Side-chain swaps in a minibinder for a Fusarium CFEM protein

The target is a CFEM domain-containing protein from Fusarium.

Target sequence: MKVSAFLSSVAVTLASIGSANAATPLCAITCFTAVMNHEAAKTCTEANMFLCMCKIKALTLAYRDCACSSCLTPQSKLDAIATGKDICNQYQAPVAWLPDTCPA

Starting minibinder: PEMARRGQRRFRRIQASTKPAKEIFRDAFELLEDVIRLIAALKAKGDLSADEELELRMLIELLQQIFQFMVDVNLADQKKNN

Modelled complex:
């Protein structure tokens, strides 16, 4: 359900139920771009940037810290962290060590 | 929403590109950063007109599409290199 043409039967398989909700929060995307410009990301290439973010703990932590400081609501902070973990799962490089929540 | 339509055209050119996946990712990342700056400029302006509100919504949707494309490009490239 990520199409501008409504929930027609044709579009239903392309969009998740929460295309407006399940979409990556805007703050998560900006945090990914910030991490991709991070000094520790200089060893990463365009071919493996997301995998590299999952493998280099400094980058993974920088992403979470950015999400916790930049996302405005508690729910968006949780969603941003979950998005990062989900991407790493897709790359078969899970970051189970990363807390699901922001520090108190 | 001329900025959003221009961004959409640029995105379509990137998706249709026959460049190596690494270069496609770089082009998409540059567009992603440009769209972030456009969104930030609109948000900083405040008191948006109806046209500007539509522009902002279209830019945010485009941003999410580009980001997902970047994830997909990396994932597809990783599978080829395994």
């Amino acid at each position: 359900m990520k199409v501008s043409a409504f929930l027609s039967s044709v579009a239903v398989t392309l969009a998740s139920i929460g295309s407006a909700n399940a979409a990556t929060p805007l703050c998560a995307i900006t945090c990914f771009t910030a991490v991709m410009n991070h000094e520790a990301a200089k060893t990463c290439t365009e071919a493996n940037m997301f995998l590299c973010m999952c493998k280099i703990k400094a980058l993974t932590l920088a992403y979470r810290d950015c999400a916790c400081s930049s996302c405005l609501t508690p729910q968006s902070k949780l969603d941003a962290i979950a998005t990062g973990k989900d991407i790493c799962n897709q790359y078969q490089a899970p970051v189970a060590w990363l807390p699901d929540t922001c520090p108190a | 929403p001329e900025m959003a339509r221009r961004g959409q055209r640029r995105f379509r050119r990137i998706q249709a590109s026959t460049k190596p996946a690494k270069e496609i990712f770089r082009d998409a990342f540059e567009l992603l950063e440009d769209v972030i700056r456009l969104i930030a400029a609109l948000k900083a302006k405040g008191d948006l007109s109806a046209d500007e509100e539509l522009e902002l919504r279209m830019l945010i949707e485009l941003l999410q599409q580009i980001f997902q494309f970047m994830v997909d490009v990396n994932l597809a490239d990783q599978k080829k290199n395994n």

All structures and binding outcomes here are computed predictions, untested by experiment.

Introduced into the starting design, our first incumbent, K22F + M70V produces a large predicted loss in binding. Binder position 22 only grazes target E46 and A47, before and after. V70 still meets target F50, as methionine did, but binder F25 loses that ring. Valine may be too short here, though either swap could be responsible.

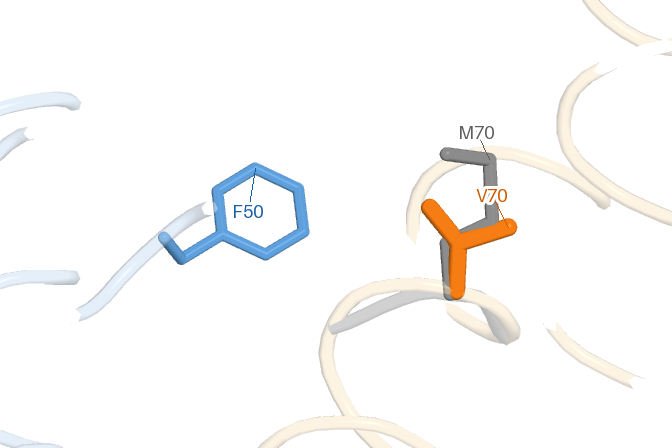
M70V beside target F50, with the old side chain gray, the new one orange and the target blue. In every panel, a dashed line is a polar contact in that particular model; the text follows the consensus of the predictions, so the two can differ.

It seems from the model that N74V is unfavorable to binding. The asparagine hydrogen-bonds to the backbone of target E46, A47, M49 and F50. Valine merely rests against target N48 and Y91, suggesting that this site needs a polar side chain.

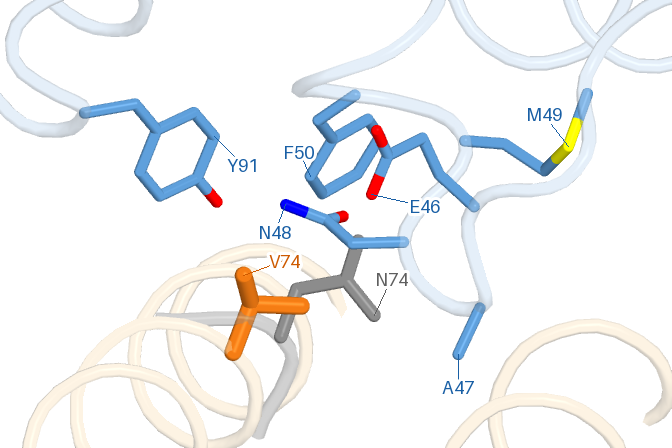
N74V with target E46 through F50 and Y91.

Mutant F67N has far lower predicted affinity than the incumbent. The phenylalanine, on binder helix 3, nestles among target T24, I29, F32, F50 and I87. With asparagine, the binder cannot be placed reliably, probably because a small amide suits this greasy pocket poorly.

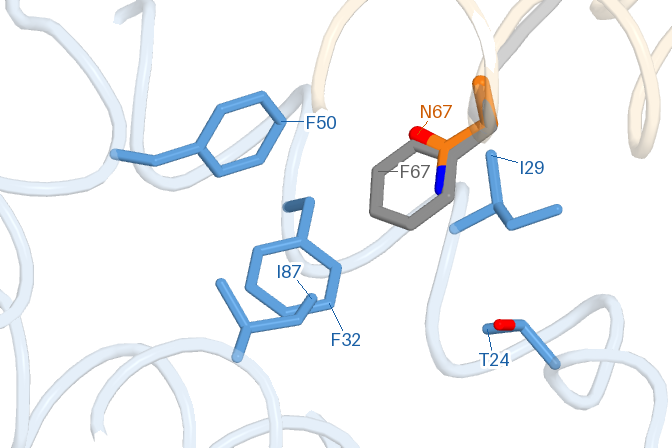
F67N overlaid on the earlier pose, among target T24, I29, F32, F50 and I87.

Binding after E33Y + V71Y is predicted to be far weaker. In the incumbent, E33 hydrogen-bonds to target N37, while V71 fits against target F50, I87 and Y91. The mutant has no trustworthy pose, so crowding by tyrosine is only a guess.

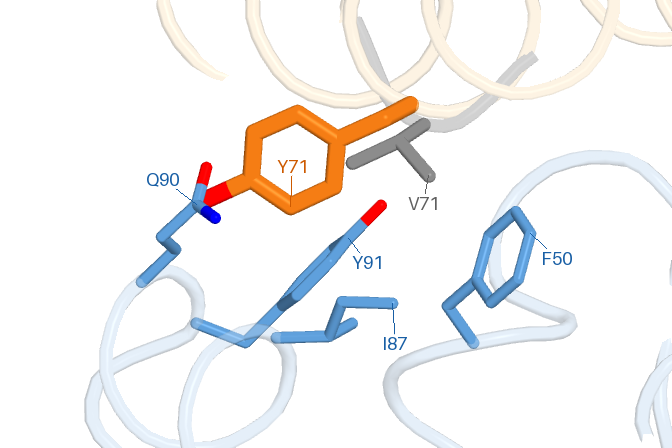
V71Y overlaid on the earlier pose, near target F50, I87, Q90 and Y91.

For F25W + F29H, the prediction is essentially unchanged binding, so the incumbent stays. On binder helix 2, tryptophan keeps target M49 and F50 and trades E46 for M36. Histidine keeps target M36 but loses T33. Both positions appear to tolerate other rings.

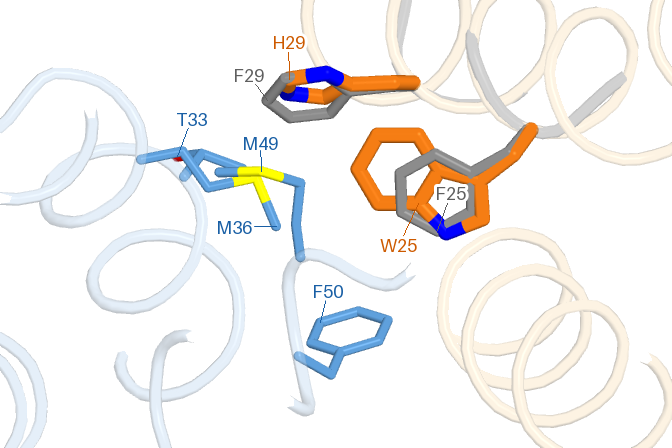
F25W + F29H with target T33, M36, M49 and F50.

For this binder, L32Y + L63F is expected to hinder binding severely. Both leucines lean on target I29, and binder L32 also touches target T33. Larger rings may not fit against this target helix, but the mutant's placement is too uncertain to tell.

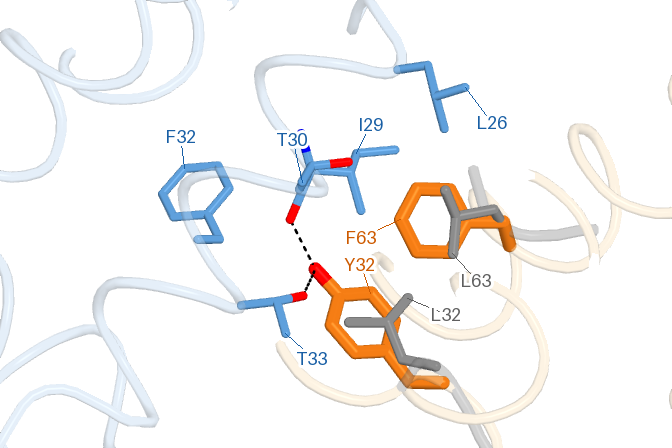
L32Y + L63F with target L26, I29, T30, F32 and T33.

Introduced into the incumbent, F67I + N74G produces a loss in predicted binding. The binder shifts: I67 touches only target I17 and I29, and binder Q64 loses its bond to the target T24 backbone. Glycine gives up the asparagine's hydrogen bonds. Both swaps plausibly contribute, since each position also suffers when changed alone.

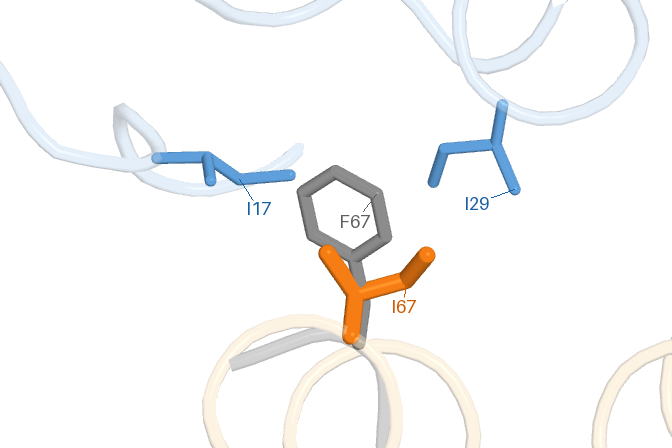
F67I with target I17 and I29, the old binder overlaid on the new pose.

It seems that I36Q + M70W is inconsequential for modelled binding, and neither swap is kept. Glutamine replaces isoleucine's packing against target T30 and T33 with hydrogen bonds, which threonines readily offer. Tryptophan keeps target F50 and adds M36. Binder F25 again loses target F50, so that loss alone is unlikely to explain K22F + M70V.

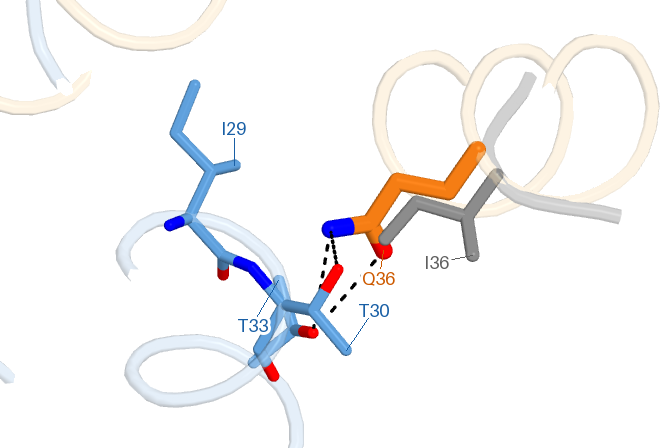
I36Q with target I29, T30 and T33.

Mutant I36L + L63A has higher predicted affinity and becomes the incumbent. L36 keeps target T33 and exchanges T30 for I29, which the small A63 now scarcely reaches. Binder I60 gains contact with target L26, and binder N74 gains a bond to target N48 while losing its packing against F50. The helices may settle together better, though neither swap is tested alone.

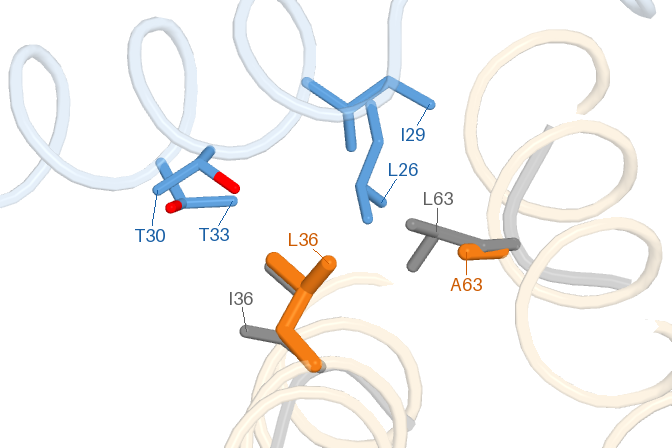
I36L + L63A with target L26, I29, T30 and T33.

Binding after Q68E is predicted to be about the same, so Q68 stays. Glutamine only brushes target I17 and N21, whereas glutamate hydrogen-bonds to the side chain and backbone of target T24. The cost of stripping water from a charge may cancel the benefit.

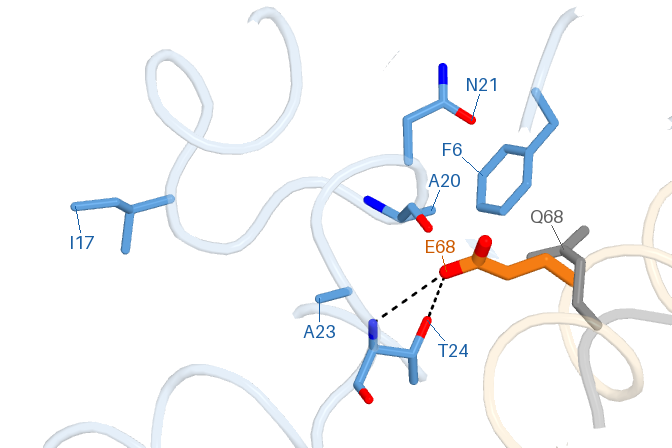
Q68E with nearby target residues, including I17, N21 and T24.

For Q78Y + N82Q, the prediction is improved binding, and both swaps carry forward. Tyrosine gives up glutamine's bond to the target Y91 backbone but lies against both L51 and Y91 of the target. Among other adjustments, binder F25 gains target E46 and binder M70 gains target M36. Binder position 82 makes no lasting contact either way, so the broader ring is a plausible explanation, but the pair is never separated.

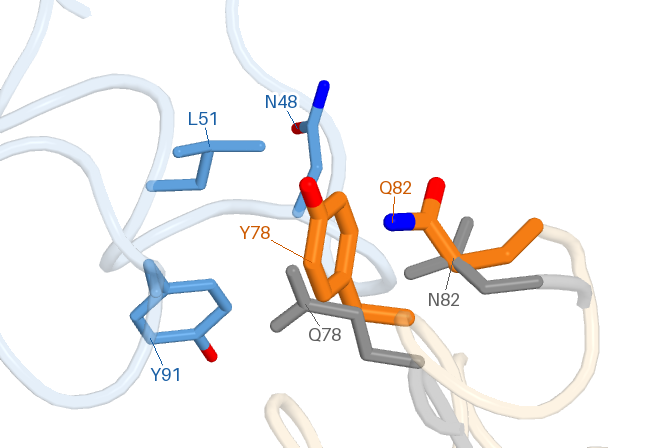
Q78Y + N82Q with target N48, L51 and Y91.

For this binder, E33V is expected to hinder binding. Valine cannot replace glutamate's hydrogen bond to target N37 and finds no steady partner. The contacts just gained by binder F25 and M70 also vanish, suggesting that glutamate helps seat helix 2.

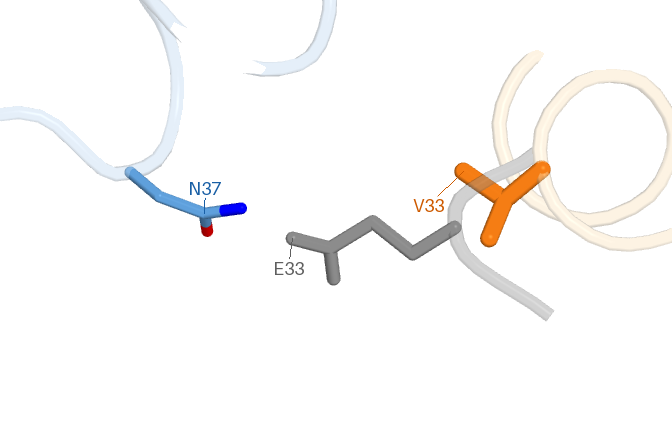
E33V beside target N37.

Introduced into the incumbent, N74D produces a predicted gain in binding and is kept. Aspartate drops the bonds to the backbone of target E46, A47 and M49, retains the one to F50, and adds bonds to target N48 and Y91. Binder D77 and Y78 now also engage target N48. A carboxylate accepts hydrogen bonds well and probably suits these donors, which valine and glycine have no side-chain group to satisfy.

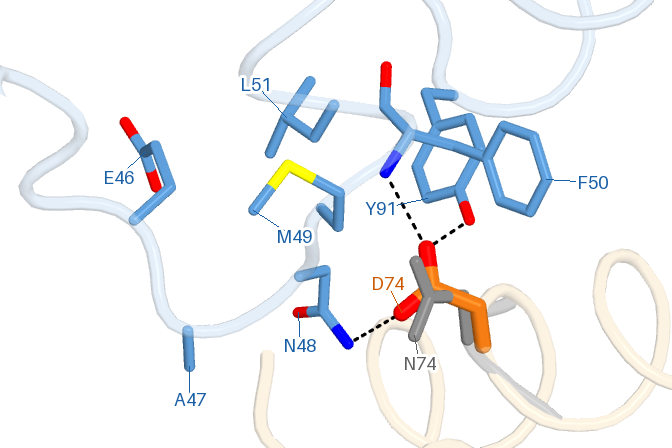
N74D with target E46 through L51 and Y91.

It seems from the model that L75D is unfavorable to binding. Aspartate keeps leucine's contacts with target Q90 and Y91 and even adds a hydrogen bond to Q90. However, binder V71 loses target I87, and binder D77 loses target N48. A charge may sit poorly where leucine offered a nonpolar surface.

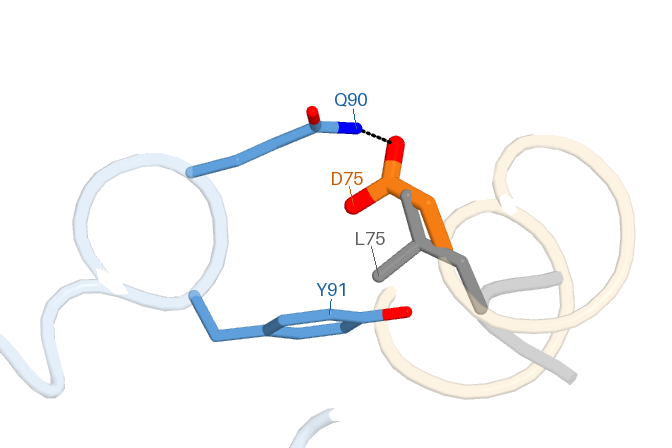
L75D with target Q90 and Y91.

Mutant F67Y + Y78V has far lower predicted affinity. Y67 stays in the pocket but loses target I87, and binder Q64 slips off target A23. V78 retains target N48, L51 and Y91. Burying a hydroxyl at 67 or shrinking the surface at 78 could be costly, but the modest contact changes do not explain so large a drop.

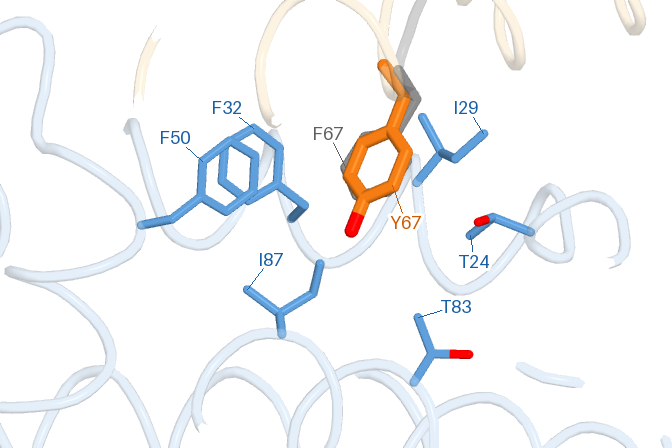
F67Y among target T24, I29, F32, F50, T83 and I87.

Binding after Q64I is computed to be about the same, leaving the incumbent in place. Isoleucine keeps target I29 but gives up target A23 and the bond to the T24 backbone. As with Q68E, bonding to target T24 appears to matter little.

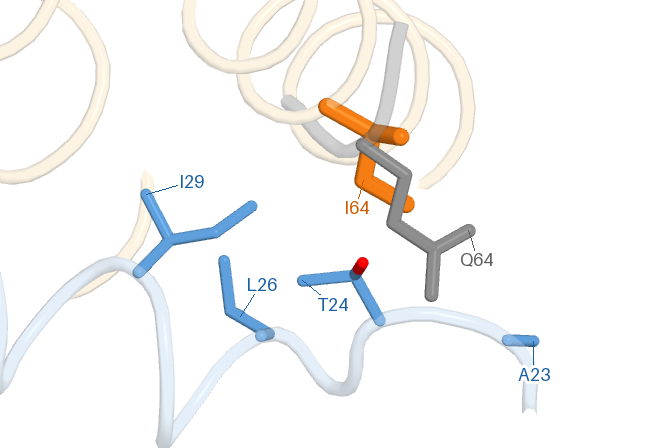
Q64I with target A23, T24, L26 and I29.

For F29E + V71M, the prediction is roughly unchanged binding, and neither swap is kept. Glutamate holds target M36 but loses T33, as histidine did. Methionine preserves valine's contacts with target F50 and I87, perhaps because its flexible chain adapts where a rigid tyrosine might not.

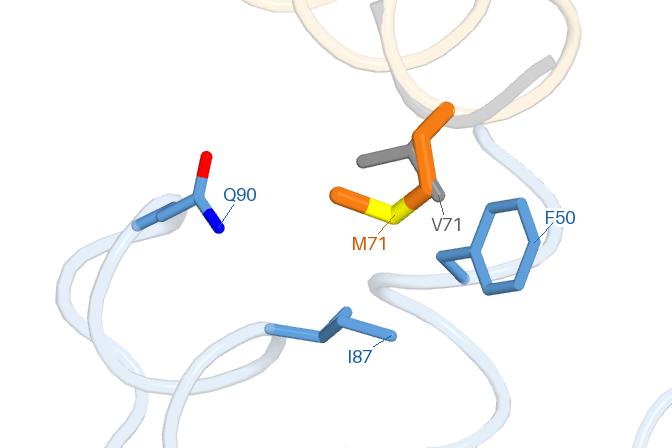
V71M with target F50, I87 and Q90.

The best design overall carries I36L + L63A + N74D + Q78Y + N82Q. Its interface is modelled with confidence, and its predicted binding is far better than that of the start.

Final sequence: PEMARRGQRRFRRIQASTKPAKEIFRDAFELLEDVLRLIAALKAKGDLSADEELELRMLIELAQQIFQFMVDVDLADYKKNQ

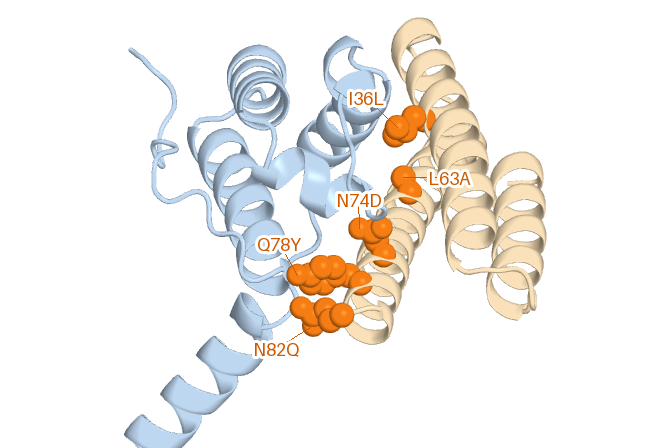
The final complex, with the target pale blue, the binder pale orange and side chains that differ from the start as orange spheres.

The predictions favor a nonpolar core centered on binder F67, in the pocket formed by target T24, I29, F32, F50 and I87. Around it, they favor binder L32 and L36 against target I29 and T33, with L36 paired with a small A63. Valine or methionine suits binder position 71, and leucine at 75 and tyrosine at 78 (introduced together with Q82) cover target Y91. Polar side chains are favored at particular sites: binder D74 for target N48, Y91 and the F50 backbone, and binder E33 for target N37. Binder positions 25, 29, 64 and 68 tolerate the alternatives tried.

The predictions argue against replacing binder F67, putting valine at 33 or 74, or putting aspartate at 75. Less certainly, because the swaps come in pairs, they disfavor aromatic rings at 32, 63 and 71 and a short side chain at 70. An added hydrogen bond does not by itself promise better predicted binding to this target.